Mutations in a nanobody designed against a Flavobacteriaceae RNA-binding protein

The target is an RNA-binding protein from a Flavobacteriaceae bacterium: MRADLILWNLRYFKSRTLASQACKNGRIKVLGKSIKPSKEIFIGDKIFINKDQILKDITILKLPKNRIGAKIIDLYRKEEGVINKSNNINIKNISIKRTKGSGRPTKKERREIDKYSVK

The starting nanobody, numbered sequentially along its chain: QVQLVESGGGLVQAGGSLRLSCAVSGRILSASDMGWFRQAPGKEREFVATIAGVWELELYADSVKGRFTISRDTAKNMVFLQMNSLKIEDTALYYCAVARVPGFLKAIRPESMDYWGQGTQVTVSS

This is the structural model for those sequences.
Amino acid sequence: MRADLILWNLRYFKSRTLASQACKNGRIKVLGKSIKPSKEIFIGDKIFINKDQILKDITILKLPKNRIGAKIIDLYRKEEGVINKSNNINIKNISIKRTKGSGRPTKKERREIDKYSVK
Amino acid sequence: QVQLVESGGGLVQAGGSLRLSCAVSGRILSASDMGWFRQAPGKEREFVATIAGVWELELYADSVKGRFTISRDTAKNMVFLQMNSLKIEDTALYYCAVARVPGFLKAIRPESMDYWGQGTQVTVSS
Repeated sequence: MRADLILWNLRYFKSRTLASQACKNGRIKVLGKSIKPSKEIFIGDKIFINKDQILKDITILKLPKNRIGAKIIDLYRKEEGVINKSNNINIKNISIKRTKGSGRPTKKERREIDKYSVK
Repeated sequence: QVQLVESGGGLVQAGGSLRLSCAVSGRILSASDMGWFRQAPGKEREFVATIAGVWELELYADSVKGRFTISRDTAKNMVFLQMNSLKIEDTALYYCAVARVPGFLKAIRPESMDYWGQGTQVTVSS
């Protein structure tokens, strides 16, 4: 399935044209490489998305045949990590610690951030 | 086979500086995550600094932010840690590590690293 179509179907962009433009602008990467909008994506692929100062890494769980409703989107992809560049005062020095006050991380991210060593 | 060799550790007075080097032999992805972890006596191994290979994002633990600088020479397959304004609390065995498959949360987790060096001792005295 084309990368631009998957990004549209998973609701990362408001239109397929915007998803295609993000690919062309180097805002979408697979294994560290910018991809064409037509790049074929498979189940298990990791996609890195840079949108609106937010960096996401996601894993494809199912191929979305159409634009997926927000309530069931987690059946199709897993968001493995999120970095909000706009909330960091130093992009070079992005910290993955829990921020104090607002901006609470997910339960999964908090568990991962609070523990650097597991058995 | 990937191997990591750290160097540059030693004894330094508080307020001093050291530069750690890690030479990586073998084939890894240019997008692989590479960085530094440390372990003080009686403590668990902890994150210090990593370059997340996707967009070459520099990640730092809060305890070292502003004092330590991570860098990479991709042509020489090396990663470096410049440690300034060293404190007694920075005393630890410092490990170079690589995660083959990149991931933002994986880049700070010791358990997500696929390859480790032997470690180089850094001792900060008063």

All structures and effects on binding described here are computed, not measured.

The first candidate changes binder Val54 to Thr and Leu105 to Asp. Val54, in CDR2, rests against target Lys29 and Phe48, and Leu105, in CDR3, against target Gly81. Predicted affinity is lower, and no reliable pose emerges. Both mutations make a nonpolar contact polar, and either could be responsible.

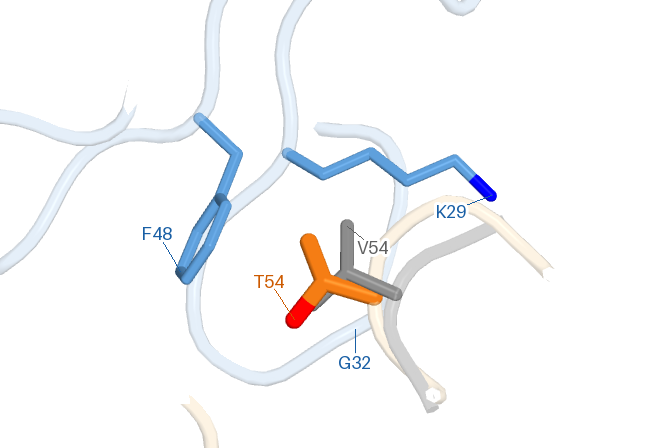
Binder Val54 to Thr near target Lys29 and Phe48, with the old side chain gray, the new one orange and target residues blue. Here and below, any dashes link polar atoms that lie close in one sampled model; the description keeps to bonds found in a majority of the models.

Again from the starting design, Ala31 goes to Ile and Phe104 to Trp. Ala31, in CDR1, grazes target Leu31 and Gly32. Phe104, in CDR3, lies against target Phe48, Leu55, Lys56, Asp57 and Ile83, and its backbone hydrogen-bonds to that aspartate. This candidate is predicted to bind worse. Its placement is uncertain, though either larger side chain might crowd the target.

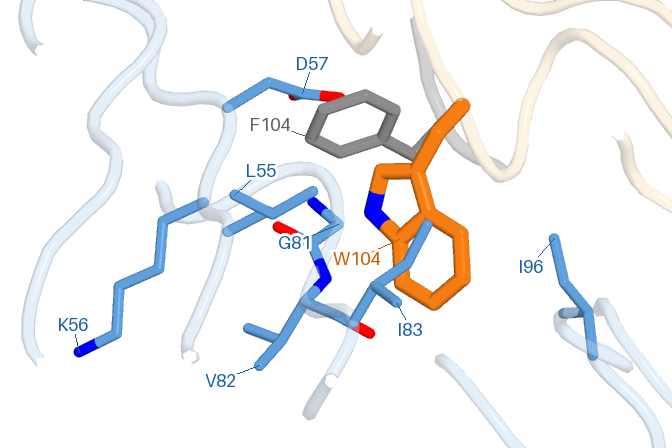
Binder Phe104 to Trp, with target Leu55, Lys56, Asp57 and Ile83.

Two CDR3 mutations follow, Gly103 to Tyr and Ile108 to Met. The glycine lightly brushes target Phe48 and Asp57, while the isoleucine contacts target Tyr116. The pair is expected to reduce affinity and yields no dependable pose. Tyrosine may be too bulky, or the loop may need glycine's backbone freedom.

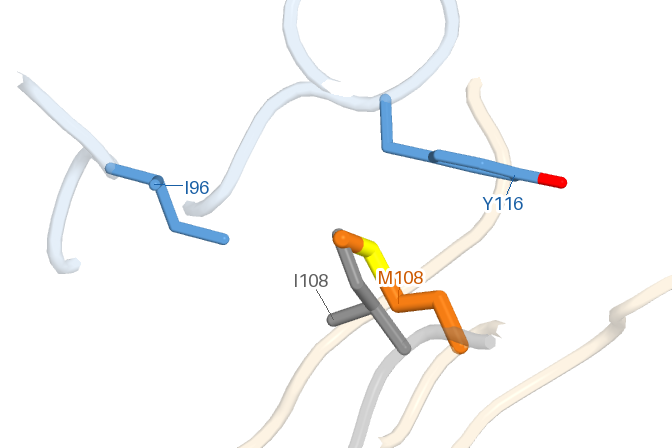
Binder Ile108 to Met, with target Ile96 and Tyr116.

Next, Phe104 goes to Val, Ile108 to Val and Arg109 to Lys. Besides the contacts of the first two, this puts in play a salt bridge from Arg109 to target Glu112. The combination is predicted to weaken binding, leaving the pose unresolved. Valine plausibly fills too little of the space Phe104 occupies, although all three side chains shrink.

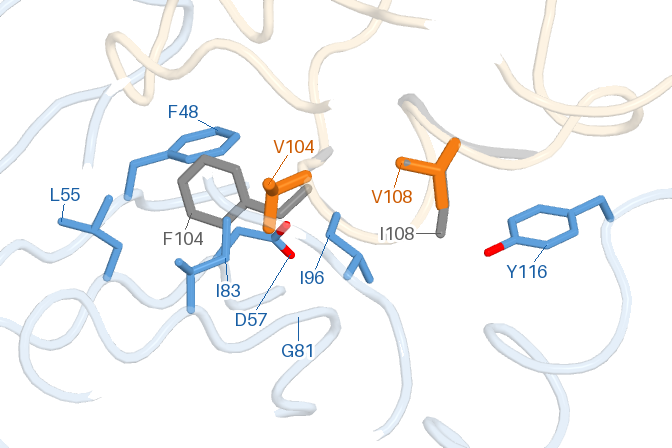
Binder Phe104 to Val and Ile108 to Val, with target Phe48, Leu55, Ile83 and Tyr116.

Leu59 to Phe is paired with Pro102 to Tyr. Leu59, in CDR2, sits against target Ile94 and Ile96, and Pro102, in CDR3, against target Phe48. The mutations are predicted to destabilize the complex, and no clear arrangement is found. The added rings may not fit, and losing proline could loosen the loop.

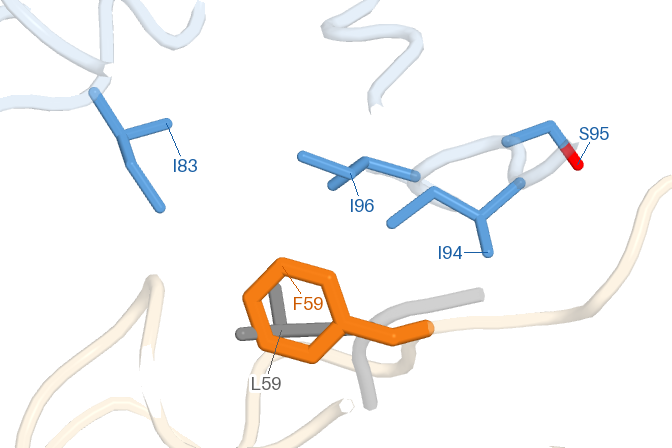
Binder Leu59 to Phe, with target Ile83, Ile94 and Ile96.

Another candidate takes Glu58 to Pro and Leu105 to Ser. Glu58, in CDR2, has no lasting contact, and Leu105 leans on target Gly81. Predicted affinity is higher, and this becomes the running best. The pose shifts: Ser105 hydrogen-bonds to the backbone of target Glu80, Phe104 adds target Gly81, and Ile108 meets target Ile91. A small hydroxyl may suit that exposed backbone, while Pro58, still out of contact, might stiffen CDR2. Their shares cannot be separated.

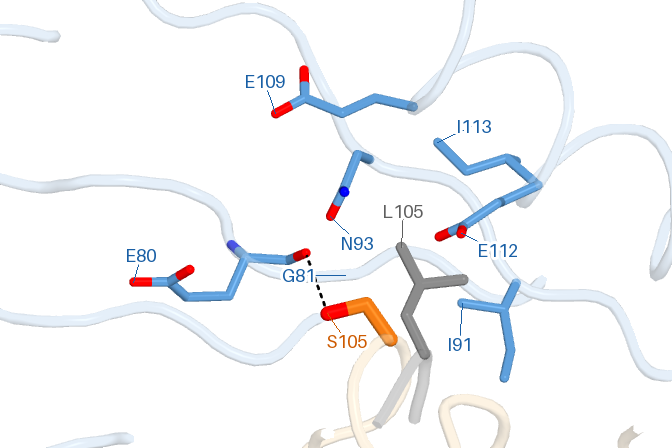
Binder Leu105 to Ser, with target Glu80, Gly81 and Ile91.

On this new background, Leu57 goes to Arg, Pro102 to Arg and Phe104 to Glu. Binder Leu57, in CDR2, touches target Leu55 and Ile83, and the other two both contact target Phe48. Predicted affinity is far lower, with no trustworthy pose. Placing three charges against a largely hydrophobic patch is the likely cost.

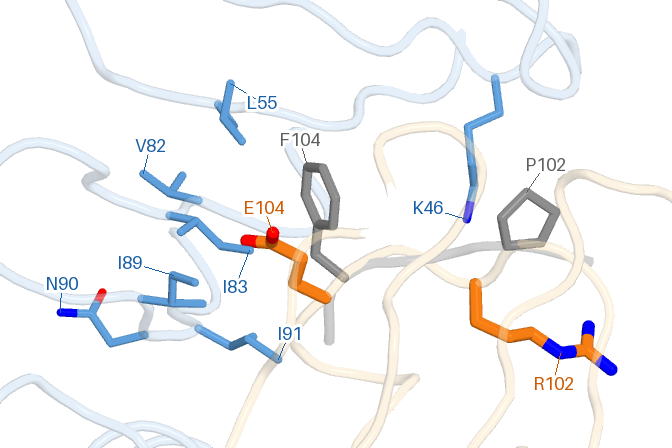
Binder Phe104 to Glu and Pro102 to Arg, with target Lys46, Leu55 and Ile83.

Pro58 to Leu comes with Ile108 to Gly. The proline stays clear of the target, whereas the isoleucine rests on target Ile91. This candidate is predicted to bind worse and cannot be placed reliably. Both mutations free up the backbone, which may leave the loops less ordered.

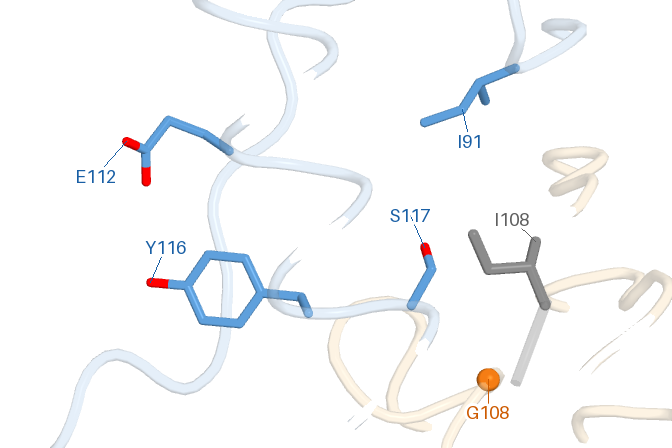
Binder Ile108 to Gly, with target Ile91, Glu112 and Tyr116.

Phe104 to Ser is then combined with Arg109 to Lys. Phe104 holds its broad contact from target Phe48 across to Ile83, while Arg109 no longer has a steady partner. The pair is expected to reduce affinity sharply, and the pose is undefined. Losing the phenyl ring is the more plausible cause, since serine offers little nonpolar surface.

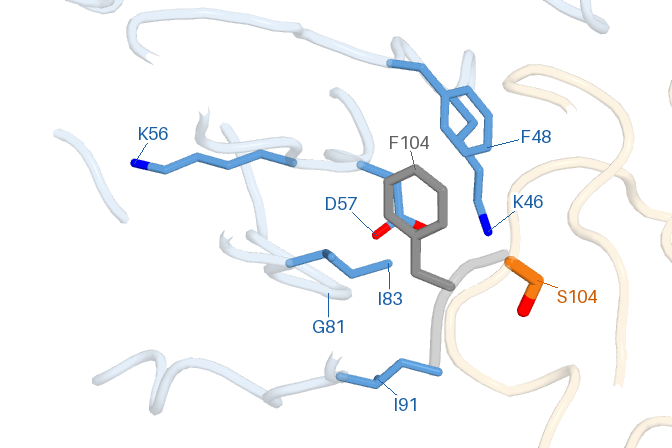
Binder Phe104 to Ser, with target Phe48, Lys56, Asp57 and Ile83.

The next mutations are Val54 to Leu and Glu111 to Asp. Val54 sits against target Lys29 and Phe48, and Glu111, in CDR3, makes no regular contact. These conservative changes are predicted to weaken binding greatly, with no convincing pose. Since threonine also appeared in a losing candidate, position 54 may need both valine's shape and its nonpolar character, though neither mutation is tested alone.

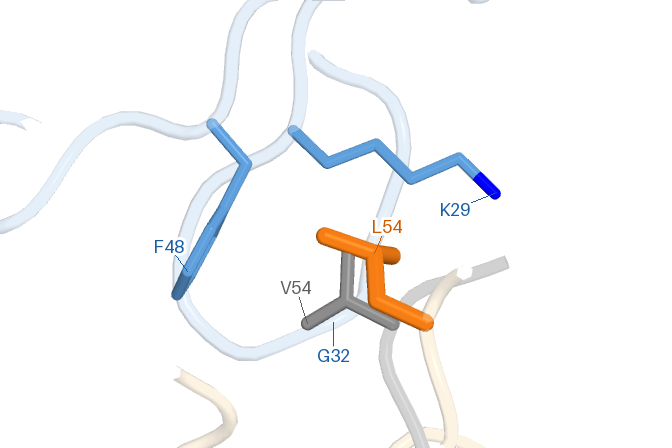
Binder Val54 to Leu, with target Lys29, Gly32 and Phe48.

Phe104 goes to Leu alongside Ser105 to Gln, altering the broad hydrophobic contact and the residue bonded to target Glu80. Predicted affinity is about the same, so the running best stands. In a shifted pose, Leu104 keeps most of the ring's neighbors but loses target Phe48 and the hydrogen bond to target Asp57. Gln105 only skims the surface, while Val54 gains a backbone hydrogen bond to target Lys29 that may compensate. Position 104 apparently need not be aromatic.

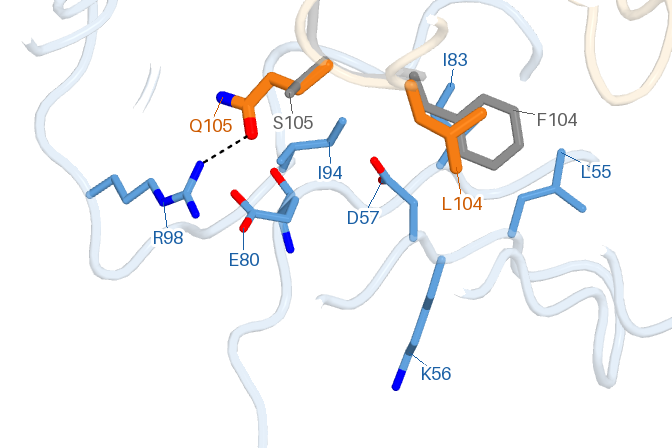
Binder Phe104 to Leu and Ser105 to Gln, with target Leu55, Asp57, Glu80 and Ile83.

A further candidate changes Trp55 to Leu, Ser105 to Ala and Lys106 to Leu. Binder Trp55, in CDR2, covers target Arg27, Lys29, Phe48, Ile49, Asn50 and Leu55. Ser105 bonds to target Glu80, and Lys106 lies near the like charge of target Lys46. The set is predicted to destabilize the complex and gives no settled pose. Losing the aromatic face or the hydroxyl may outweigh any relief of repulsion.

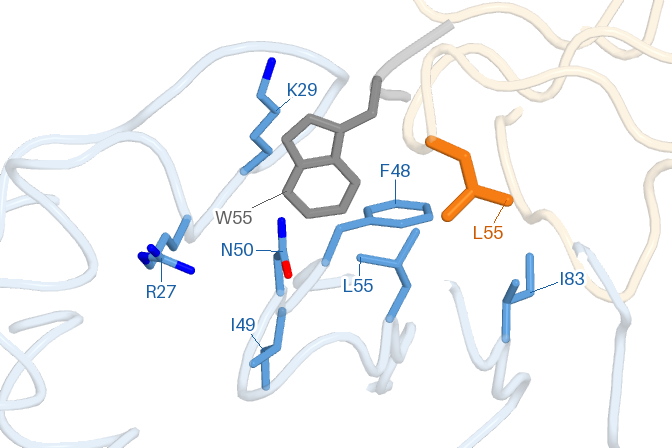
Binder Trp55 to Leu, with target Arg27, Lys29, Phe48, Asn50 and Leu55.

In CDR3, Ala107 goes to Leu and Ile108 to Thr. The alanine has no stable contact, and the isoleucine lies against target Ile91. The mutations are expected to enhance affinity, and both are carried forward. As the pose shifts, Leu107 just reaches target Ile83 and Thr108 brushes target Asn90. Leucine may extend the hydrophobic contact, but such light touches do not fully explain the gain.

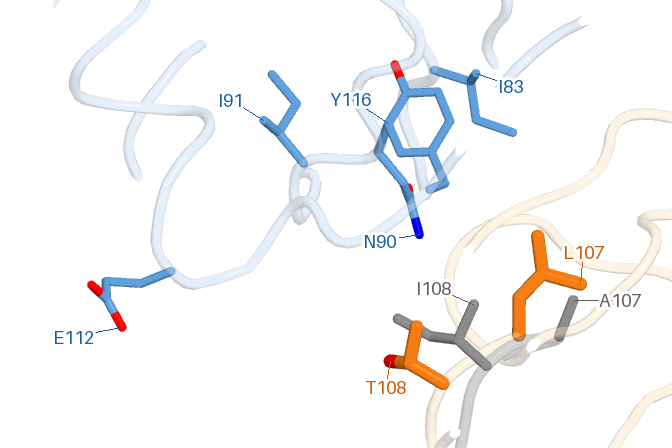
Binder Ala107 to Leu and Ile108 to Thr, with target Ile83, Asn90 and Ile91.

From there, Pro102 goes to Leu and Ser105 to Ala. Pro102 contacts target Phe48 and now makes a backbone hydrogen bond to target Lys46, while Ser105 only grazes target Asp57, Glu80 and Gly81. Predicted affinity is lower. In the altered pose, Leu102 loses the hydrogen bond and most of its hold on Phe48, although binder Val101 moves against that ring. Ala105 touches what serine did, which points to the proline as the likelier loss.

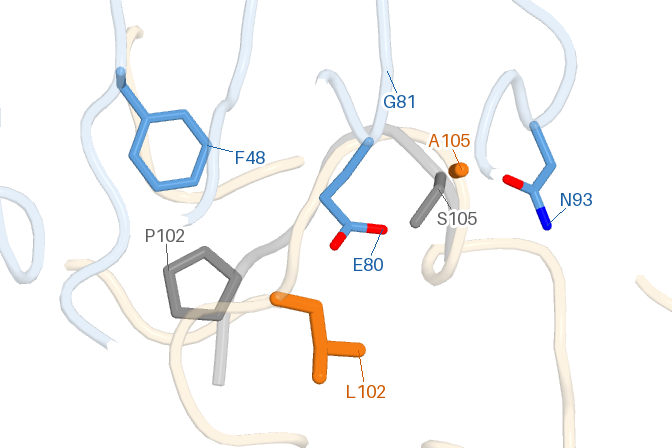
Binder Pro102 to Leu and Ser105 to Ala, with target Phe48, Glu80 and Gly81.

Leu29 to Asp, Ala52 to Ile and Trp55 to Phe are made together. Binder Leu29, in CDR1, and Ala52, in CDR2, have no persistent contacts, while Trp55 spans the patch around target Phe48. This candidate is predicted to bind better and replaces the running best. Phe55 keeps all of tryptophan's partners, Ile52 lightly meets target Leu55 and Ile83, and Asp29 stays out of contact. With the pose shifted, binder Leu57 reaches target Lys85, and framework Lys65 hydrogen-bonds to the backbone of target Asn87. A smaller ring may let CDR2 settle differently, but no single mutation can be credited.

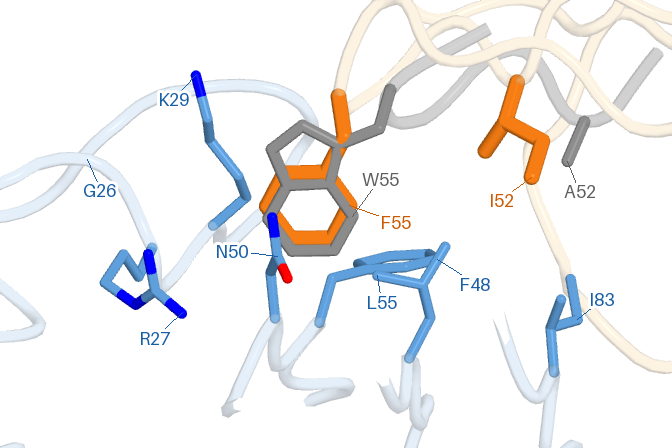
Binder Trp55 to Phe and Ala52 to Ile, with target Arg27, Lys29, Phe48, Leu55 and Ile83.

That candidate is the best overall, with a confidently modelled interface and far higher predicted affinity than the start. It carries Asp29, Ile52, Phe55, Pro58, Ser105, Leu107 and Thr108: QVQLVESGGGLVQAGGSLRLSCAVSGRIDSASDMGWFRQAPGKEREFVATIIGVFELPLYADSVKGRFTISRDTAKNMVFLQMNSLKIEDTALYYCAVARVPGFSKLTRPESMDYWGQGTQVTVSS

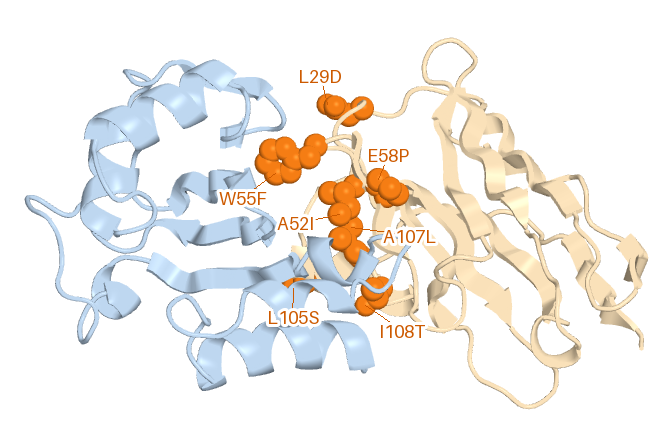
The final complex, with the target pale blue, the binder pale orange and side chains that differ from the start as orange spheres.

The predictions favor nonpolar coverage of the target strands bearing Phe48, Leu55 and Ile83. On the binder, that means an aromatic ring at 55 and phenylalanine at 104, where leucine also appears tolerable. Val54 and Pro102 sit against target Phe48, while leucines at 57, 59 and 107 help cover target Leu55 and Ile83. Hydrogen bonds involving backbone atoms complete the modelled interface, joining binder Pro102 to target Lys46, Phe104 to target Asp57, and framework Tyr60 and Lys65 to target Asn88 and Asn87 in a helix.

The predictions disfavor charge in the hydrophobic center, small residues or tryptophan at binder position 104, and replacing Val54 or Pro102. Positions 105 and 108 accept small polar side chains, and the early contacts with target Glu112 and Tyr116 appear dispensable. Because every candidate combines mutations, each of these preferences remains an inference.